The binder covers a mostly helical surface on a Pseudomonas protein containing an antitoxin Xre/MbcA/ParS-like toxin-binding domain. Aromatic and aliphatic side chains share this surface with several arginines and a glutamate.

Target sequence: MAKNANHWEQEAQRTLRVVETMDYATSVFGNRGLAARWMHQPARGLNRRTPIELVLTDRDGCEAVLNYLGRIEYGVYC

The starting binder is a nanobody of 120 residues: QVQLQESGGGLVQAGGSLRLSCAASGSTSSILLTDWDRQAPGKQRELVATIFRDGSTDYADSVKGRFTISRDNAKNTVYLQMNSLKPEDTAVYYCNALLPEGETDFKTYWGQGTQVTVSS

Computed backbone of the complex, before any changes:
Amino acid sequence: MAKNANHWEQEAQRTLRVVETMDYATSVFGNRGLAARWMHQPARGLNRRTPIELVLTDRDGCEAVLNYLGRIEYGVYC
Amino acid sequence: QVQLQESGGGLVQAGGSLRLSCAASGSTSSILLTDWDRQAPGKQRELVATIFRDGSTDYADSVKGRFTISRDNAKNTVYLQMNSLKPEDTAVYYCNALLPEGETDFKTYWGQGTQVTVSS
């Protein structure tokens, strides 16, 4: 029971990190399709690891992805 | 869809300086980041510098303190100021830009490259 509860807590934390980063990526890119694509492809600025891999690893990986998204935030010049 | 054109390469003596330009045309407002890469004969292409949409920058260790990437948004041009040049900096320098492509993909657009030759 305790072992199963700890497993579910770790899965819940990973799920929350994924939801947080997908929501932000969707806001940055303007659509969920681009966000999903970006999350699953290697990025040169993340040492060629995929954003999803980093997010699933730990909180530090998630923060690196969030920081990267802030630097590339998609927008329209007005 | 963008087109990139590099200029400013040439022959310079060690210790000298050059400024490279990367002029962009087309859907330039969609550029998420711009890189400078370089490729020396017989070597793999390496990332030299990046400027992000928010203006922040990253550099390869081999060029930190000597090279500066910058951007003039009014001219849609990214620059690479190269100071204290060494023979090891000899390479073809390429600019490239990352953009969204449609609703589900990304594409990197490359310039044709400009030769930099540093003589000893």

Every structure and binding effect described here is computed rather than measured. Residues are numbered sequentially along each chain, not by an antibody scheme. Each candidate mutates the best binder so far, called the reference, which is initially the starting design.

## Candidate 1: Phe52 to His

The binder's Phe52, in CDR2, rests against target Tyr68, Arg71 and Ile72. There is reason to expect that histidine here makes binding much weaker. No reliable pose emerges, but a polar ring probably suits this largely nonpolar patch poorly.

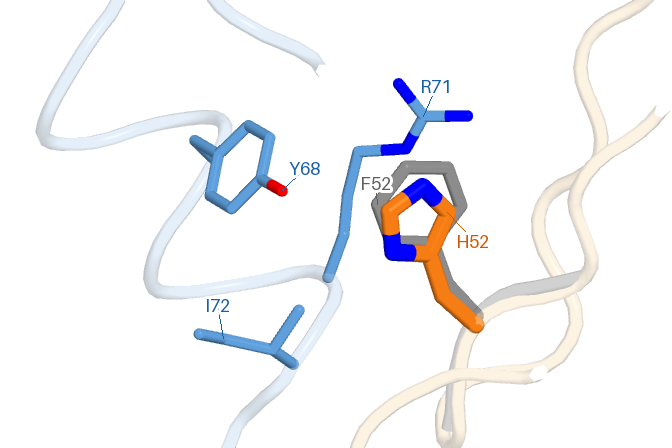
Phe52 to His is overlaid on the reference pose, with the old side chain gray, the new one orange, and target Tyr68, Arg71 and Ile72 blue. The close-ups each come from a single predicted structure, whose polar contacts are dashed; the text counts only contacts that most of the models share.

## Candidate 2: Phe106 to Val

In CDR3, Phe106 lies against target Phe29, Leu34, Arg37 and Trp38. The prediction classes the valine mutant as strongly affinity-reducing. The complex cannot be modelled with confidence; valine is probably too short to fill this site.

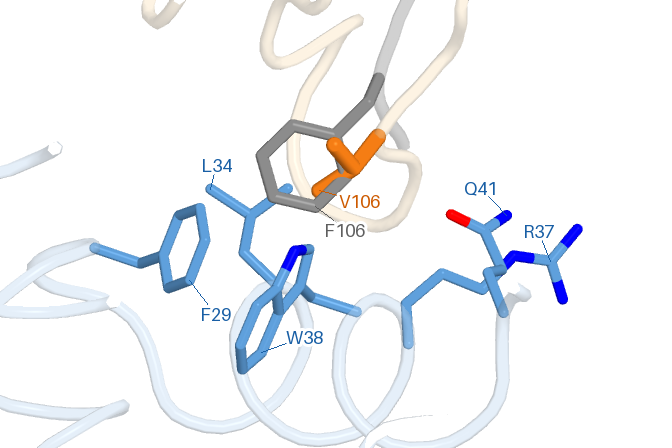
Phe106 to Val is shown with target Phe29, Leu34, Arg37 and Trp38.

## Candidate 3: Asp105 to Phe

Asp105, also in CDR3, forms a salt bridge with target Arg37. In the phenylalanine variant, predicted recognition of the target is poorer than in the reference. The ring leans on Arg37, and neighboring hydrogen bonds rearrange, with binder Glu103 losing its backbone bond to target Leu34. Packing apparently cannot replace the charge pair.

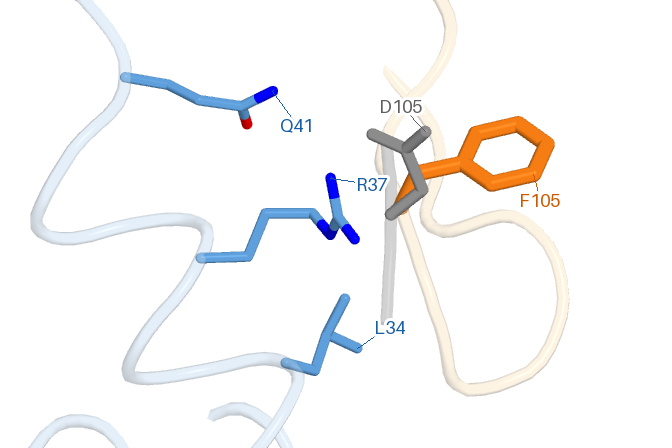
Asp105 to Phe is shown with target Leu34, Arg37 and Gln41.

## Candidate 4: Leu32 to Arg

Leu32 in CDR1 touches target Tyr74. Arginine here is expected to make binding much weaker. No dependable pose is available to explain this, though a charge may be costly among hydrophobic neighbors.

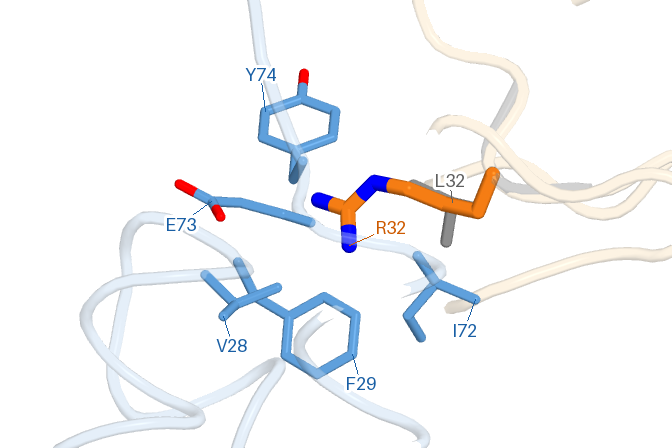
Leu32 to Arg is overlaid on the reference pose beside target Phe29, Ile72 and Tyr74.

## Candidate 5: Leu33 to Ile

Leu33 in CDR1 only grazes target Tyr68 and Ile72. The isoleucine mutant is predicted to be affinity-enhancing. It settles against both residues, while binder Phe52 loses contact with Ile72. Branching closer to the backbone probably fits this surface better. This candidate becomes the reference.

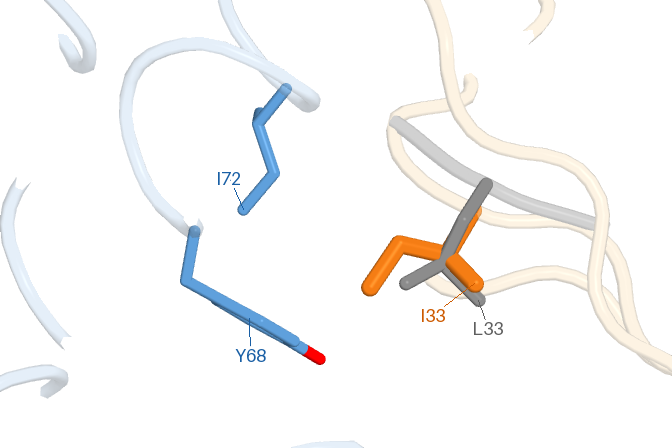
Leu33 to Ile is shown with target Tyr68 and Ile72.

## Candidate 6: Asp54 to Ser

Asp54 in CDR2 shares a backbone hydrogen bond with target Arg71 and touches both it and Tyr74. In the serine variant, predicted recognition improves over the reference.

Serine hydrogen-bonds to the target backbone at Arg71, Ile72 and Gly75, and binder Arg53 gains a salt bridge with target Glu73. A small, neutral side chain may let the loop sit closer to that glutamate. The mutation joins Ile33 in the reference.

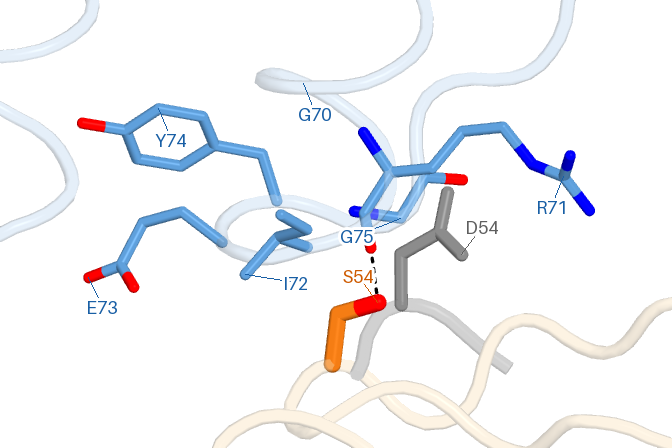
Asp54 to Ser is shown with target Gly70 through Gly75.

## Candidate 7: Ser54 to Ala, Glu103 to Ser

Ser54 makes the bonds just described, while Glu103 in CDR3 pairs its backbone with that of target Leu34. There is reason to expect that these mutations together weaken binding. Ser103 preserves its backbone bond, but Ala54 hydrogen-bonds only to target Arg71. The missing hydroxyl at position 54 is a plausible cause, although neither mutation is tested alone.

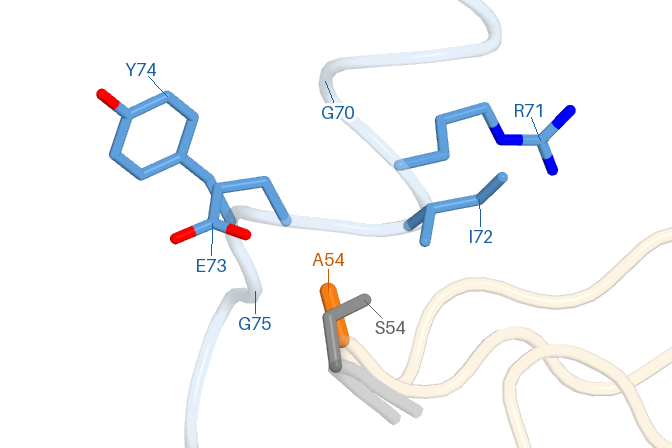
Ser54 to Ala is shown with target Gly70 through Gly75.

## Candidate 8: Ser54 to Arg, Asp105 to Phe

Ser54 bonds to the target backbone, and Asp105 pairs with target Arg37. The prediction classes this double mutant as strongly affinity-reducing. Arg54 takes the salt bridge to target Glu73 while binder Arg53 loses it, and Phe105 merely rests on Arg37. Phe105 is already unfavorable in candidate 3, and disturbing Arg53 may add to the cost.

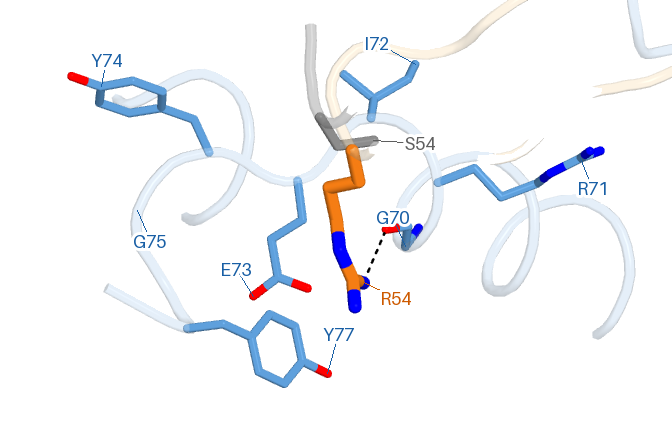
Ser54 to Arg is shown with target Gly70 through Gly75 and Tyr77.

## Candidate 9: Thr57 to Glu, Thr104 to Met

Thr57 in CDR2 bonds through its backbone to target Arg71, and Thr104 in CDR3 skims target Gly33, Leu34 and Arg37. In this variant, predicted recognition is about equal to that of the reference. Glu57 retains the bond, which needs no particular side chain, and Met104 meets Gly33 without evident benefit. Neither is kept.

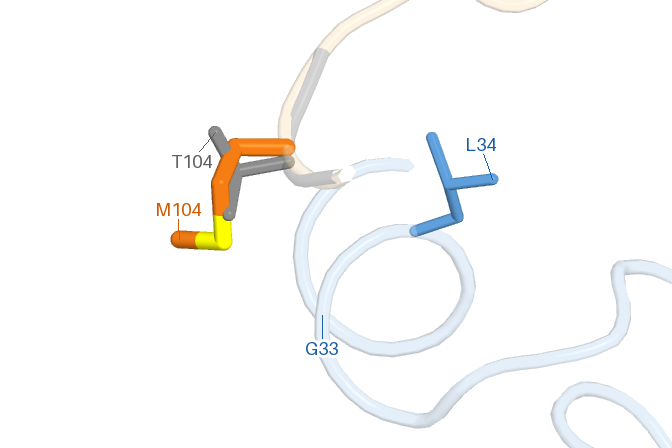
Thr104 to Met is shown with target Gly33 and Leu34.

## Candidate 10: Arg53 to Tyr

Arg53 in CDR2 pairs with target Glu73. Tyrosine is expected to make binding much weaker. The ring hardly reaches the target, and binder Ser54 loses its bonds to target Ile72 and Gly75. The salt bridge may therefore also help position the loop.

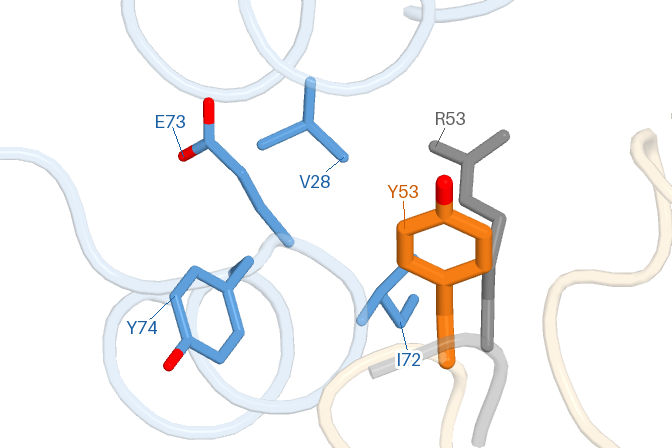
Arg53 to Tyr is shown with target Val28, Ile72, Glu73 and Tyr74.

## Candidate 11: Phe52 to Leu, Leu98 to Phe

Phe52 covers target Tyr68, Arg71 and Ile72, whereas Leu98 in CDR3 has no consistent partner. The double mutant is predicted to be affinity-enhancing. Leu52 keeps the same contacts, and Phe98 reaches target Trp38.

The added aromatic packing may explain the gain, but the two contributions cannot be separated. Taken with the histidine result, this suggests that position 52 needs hydrophobicity more than a ring. Both mutations enter the reference.

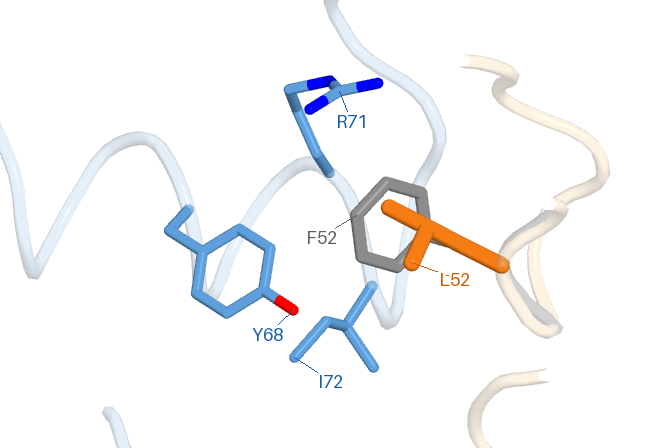
Phe52 to Leu is shown with target Tyr68, Arg71 and Ile72.

## Candidate 12: Asp105 to Val

Asp105 still pairs with target Arg37. In the valine variant, predicted recognition is poorer than in the reference. Valine makes only glancing contact, and binder Glu103 again loses its backbone bond to target Leu34. As with phenylalanine, the missing charge is the likely cause.

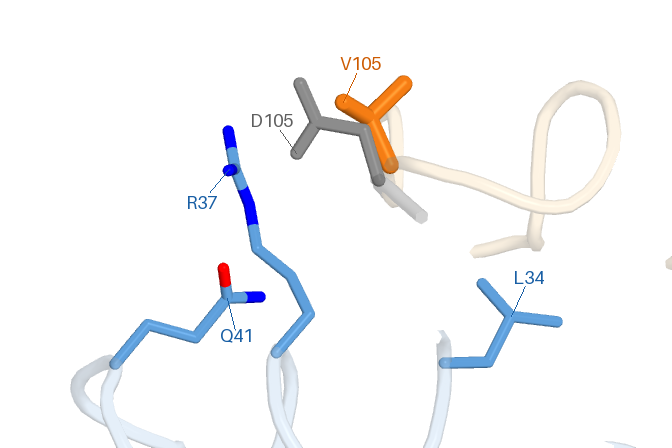
Asp105 to Val is shown with target Leu34, Arg37 and Gln41.

## Candidate 13: Arg53 to Asn

Arg53 now bonds to the backbone of target Val28 as well as pairing with Glu73. There is reason to expect that asparagine makes binding much weaker. Both interactions disappear, as do the bonds from binder Ser54 to target Gly75 and binder Thr57 to target Arg71. Like tyrosine, asparagine seems unable to stand in for a long, positive side chain.

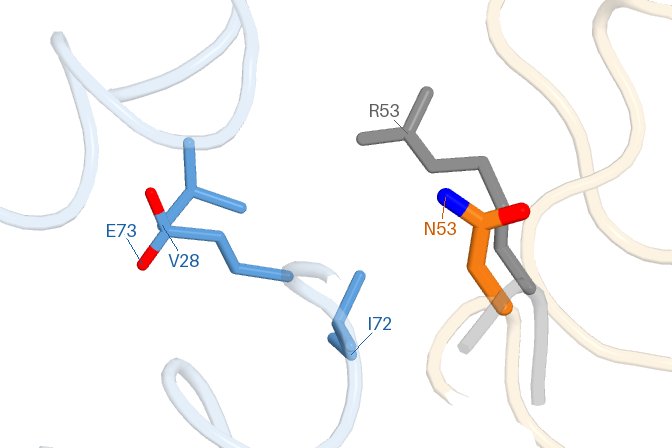
Arg53 to Asn is shown with target Val28, Ile72 and Glu73.

## Candidate 14: Asn96 to Asp, Phe106 to Ile

In CDR3, Asn96 hydrogen-bonds to target Arg44, and Phe106 occupies the site beside target Trp38. The prediction classes this mutant as strongly affinity-reducing. Its pose is too uncertain to interpret. Losing the ring probably matters, given the valine result at 106, but Asp96 may also contribute.

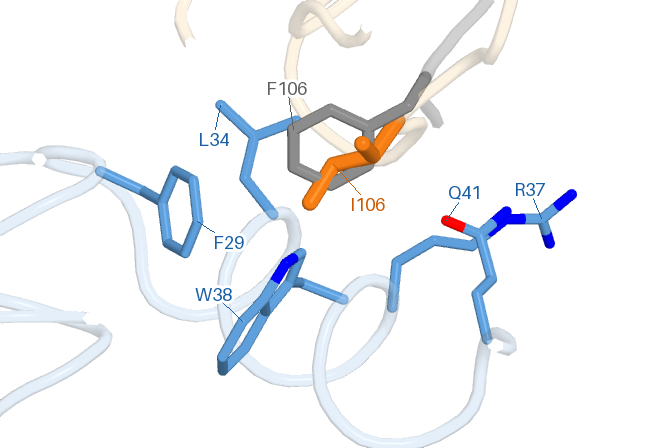
Phe106 to Ile is shown with target Phe29, Leu34, Arg37 and Trp38.

## Candidate 15: Phe106 to Leu

Phe106 contacts target Phe29, Leu34, Arg37 and Trp38. In the leucine variant, predicted recognition is poorer than in the reference. Leucine reaches the same residues, but the backbone bond from binder Glu103 to target Leu34 is lost. The larger, flat ring probably fills the site and supports the loop better.

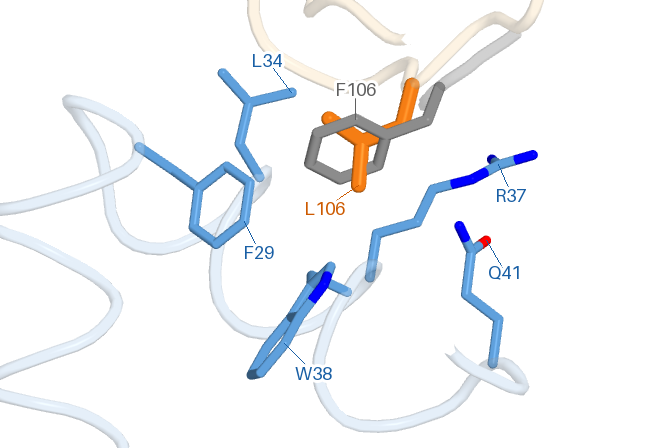
Phe106 to Leu is shown with target Phe29, Leu34, Arg37 and Trp38.

## Candidate 16: Glu103 to Asp

Glu103 hydrogen-bonds to target Asn31 and, backbone to backbone, to Leu34. Aspartate is expected to make binding neither appreciably stronger nor weaker. Only the backbone bond survives, suggesting that the Asn31 contact adds little. The reference stays.

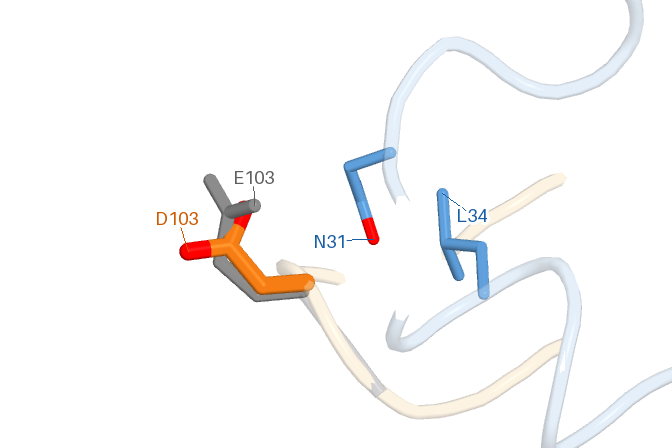
Glu103 to Asp is shown with target Asn31 and Leu34.

## Candidate 17: Asp35 to Tyr, Asp105 to Arg

Asp35 in CDR1 and Asp105 form salt bridges with target Arg44 and Arg37, respectively. The double mutant is predicted to be affinity-reducing. Tyr35 lies against Arg44, while Arg105 brings a positive charge close to Arg37. Lost attraction and added repulsion probably contribute, in unknown shares.

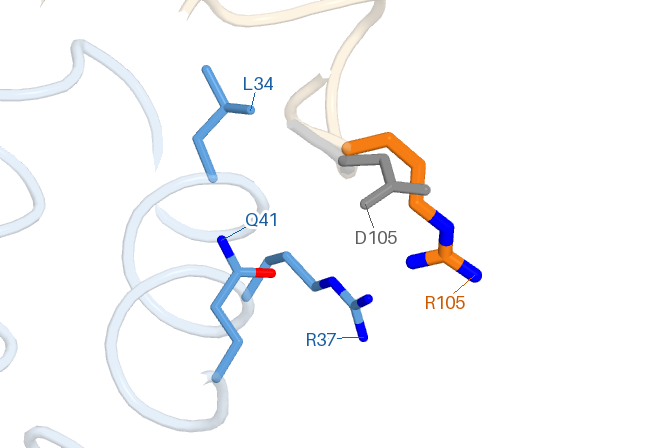
Asp105 to Arg is shown with target Leu34, Arg37 and Gln41.

## Candidate 18: Leu32 to Val

Leu32 now rests on target Phe29. In the valine variant, predicted recognition roughly matches the reference. Valine only brushes target Phe29 and Ile72, so this position seems to tolerate a smaller hydrophobic residue far better than arginine. The mutation is not kept.

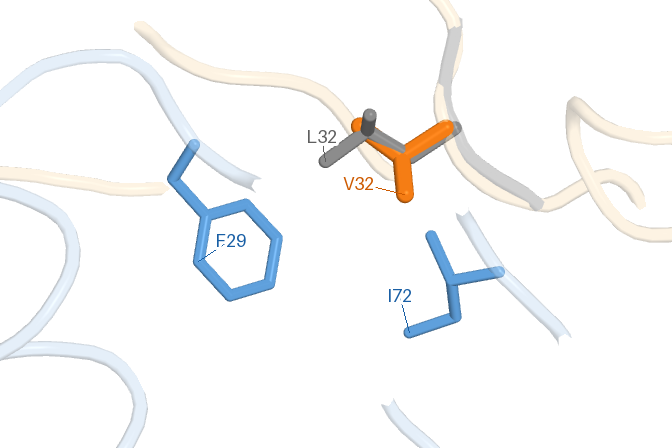
Leu32 to Val is shown with target Phe29 and Ile72.

## The final design

Candidate 11 is the best overall, with predicted binding far better than at the start and a confidently modelled interface. It carries Leu33 to Ile, Phe52 to Leu, Asp54 to Ser and Leu98 to Phe.

Final sequence: QVQLQESGGGLVQAGGSLRLSCAASGSTSSILITDWDRQAPGKQRELVATILRSGSTDYADSVKGRFTISRDNAKNTVYLQMNSLKPEDTAVYYCNAFLPEGETDFKTYWGQGTQVTVSS

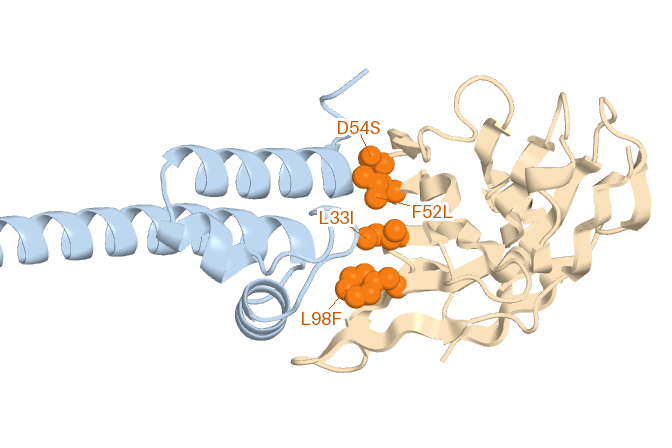
The final complex shows the target in pale blue, the binder in pale orange and the mutated side chains as orange spheres.

## What this target wants

The predictions favor hydrophobic packing in two places. Near target Trp38, binder position 106 prefers phenylalanine, with Phe98 a possible help. Near target Tyr68 and Ile72, the binder does well with isoleucine at 33 and leucine or phenylalanine at 52.

They also favor complementary charges: binder Arg53 against target Glu73, and binder Asp105 against target Arg37. Serine at binder position 54 suits the nearby target backbone. Binder Asp35 and Asp37 pair with target Arg44, and binder Asp58 with target Arg71, though none of these is tested alone.

In the binder, the predictions argue against shrinking Phe106, removing the charge at 53 or 105, and placing histidine at 52 or arginine at 32. Positions 57, 103 and 104 appear more forgiving.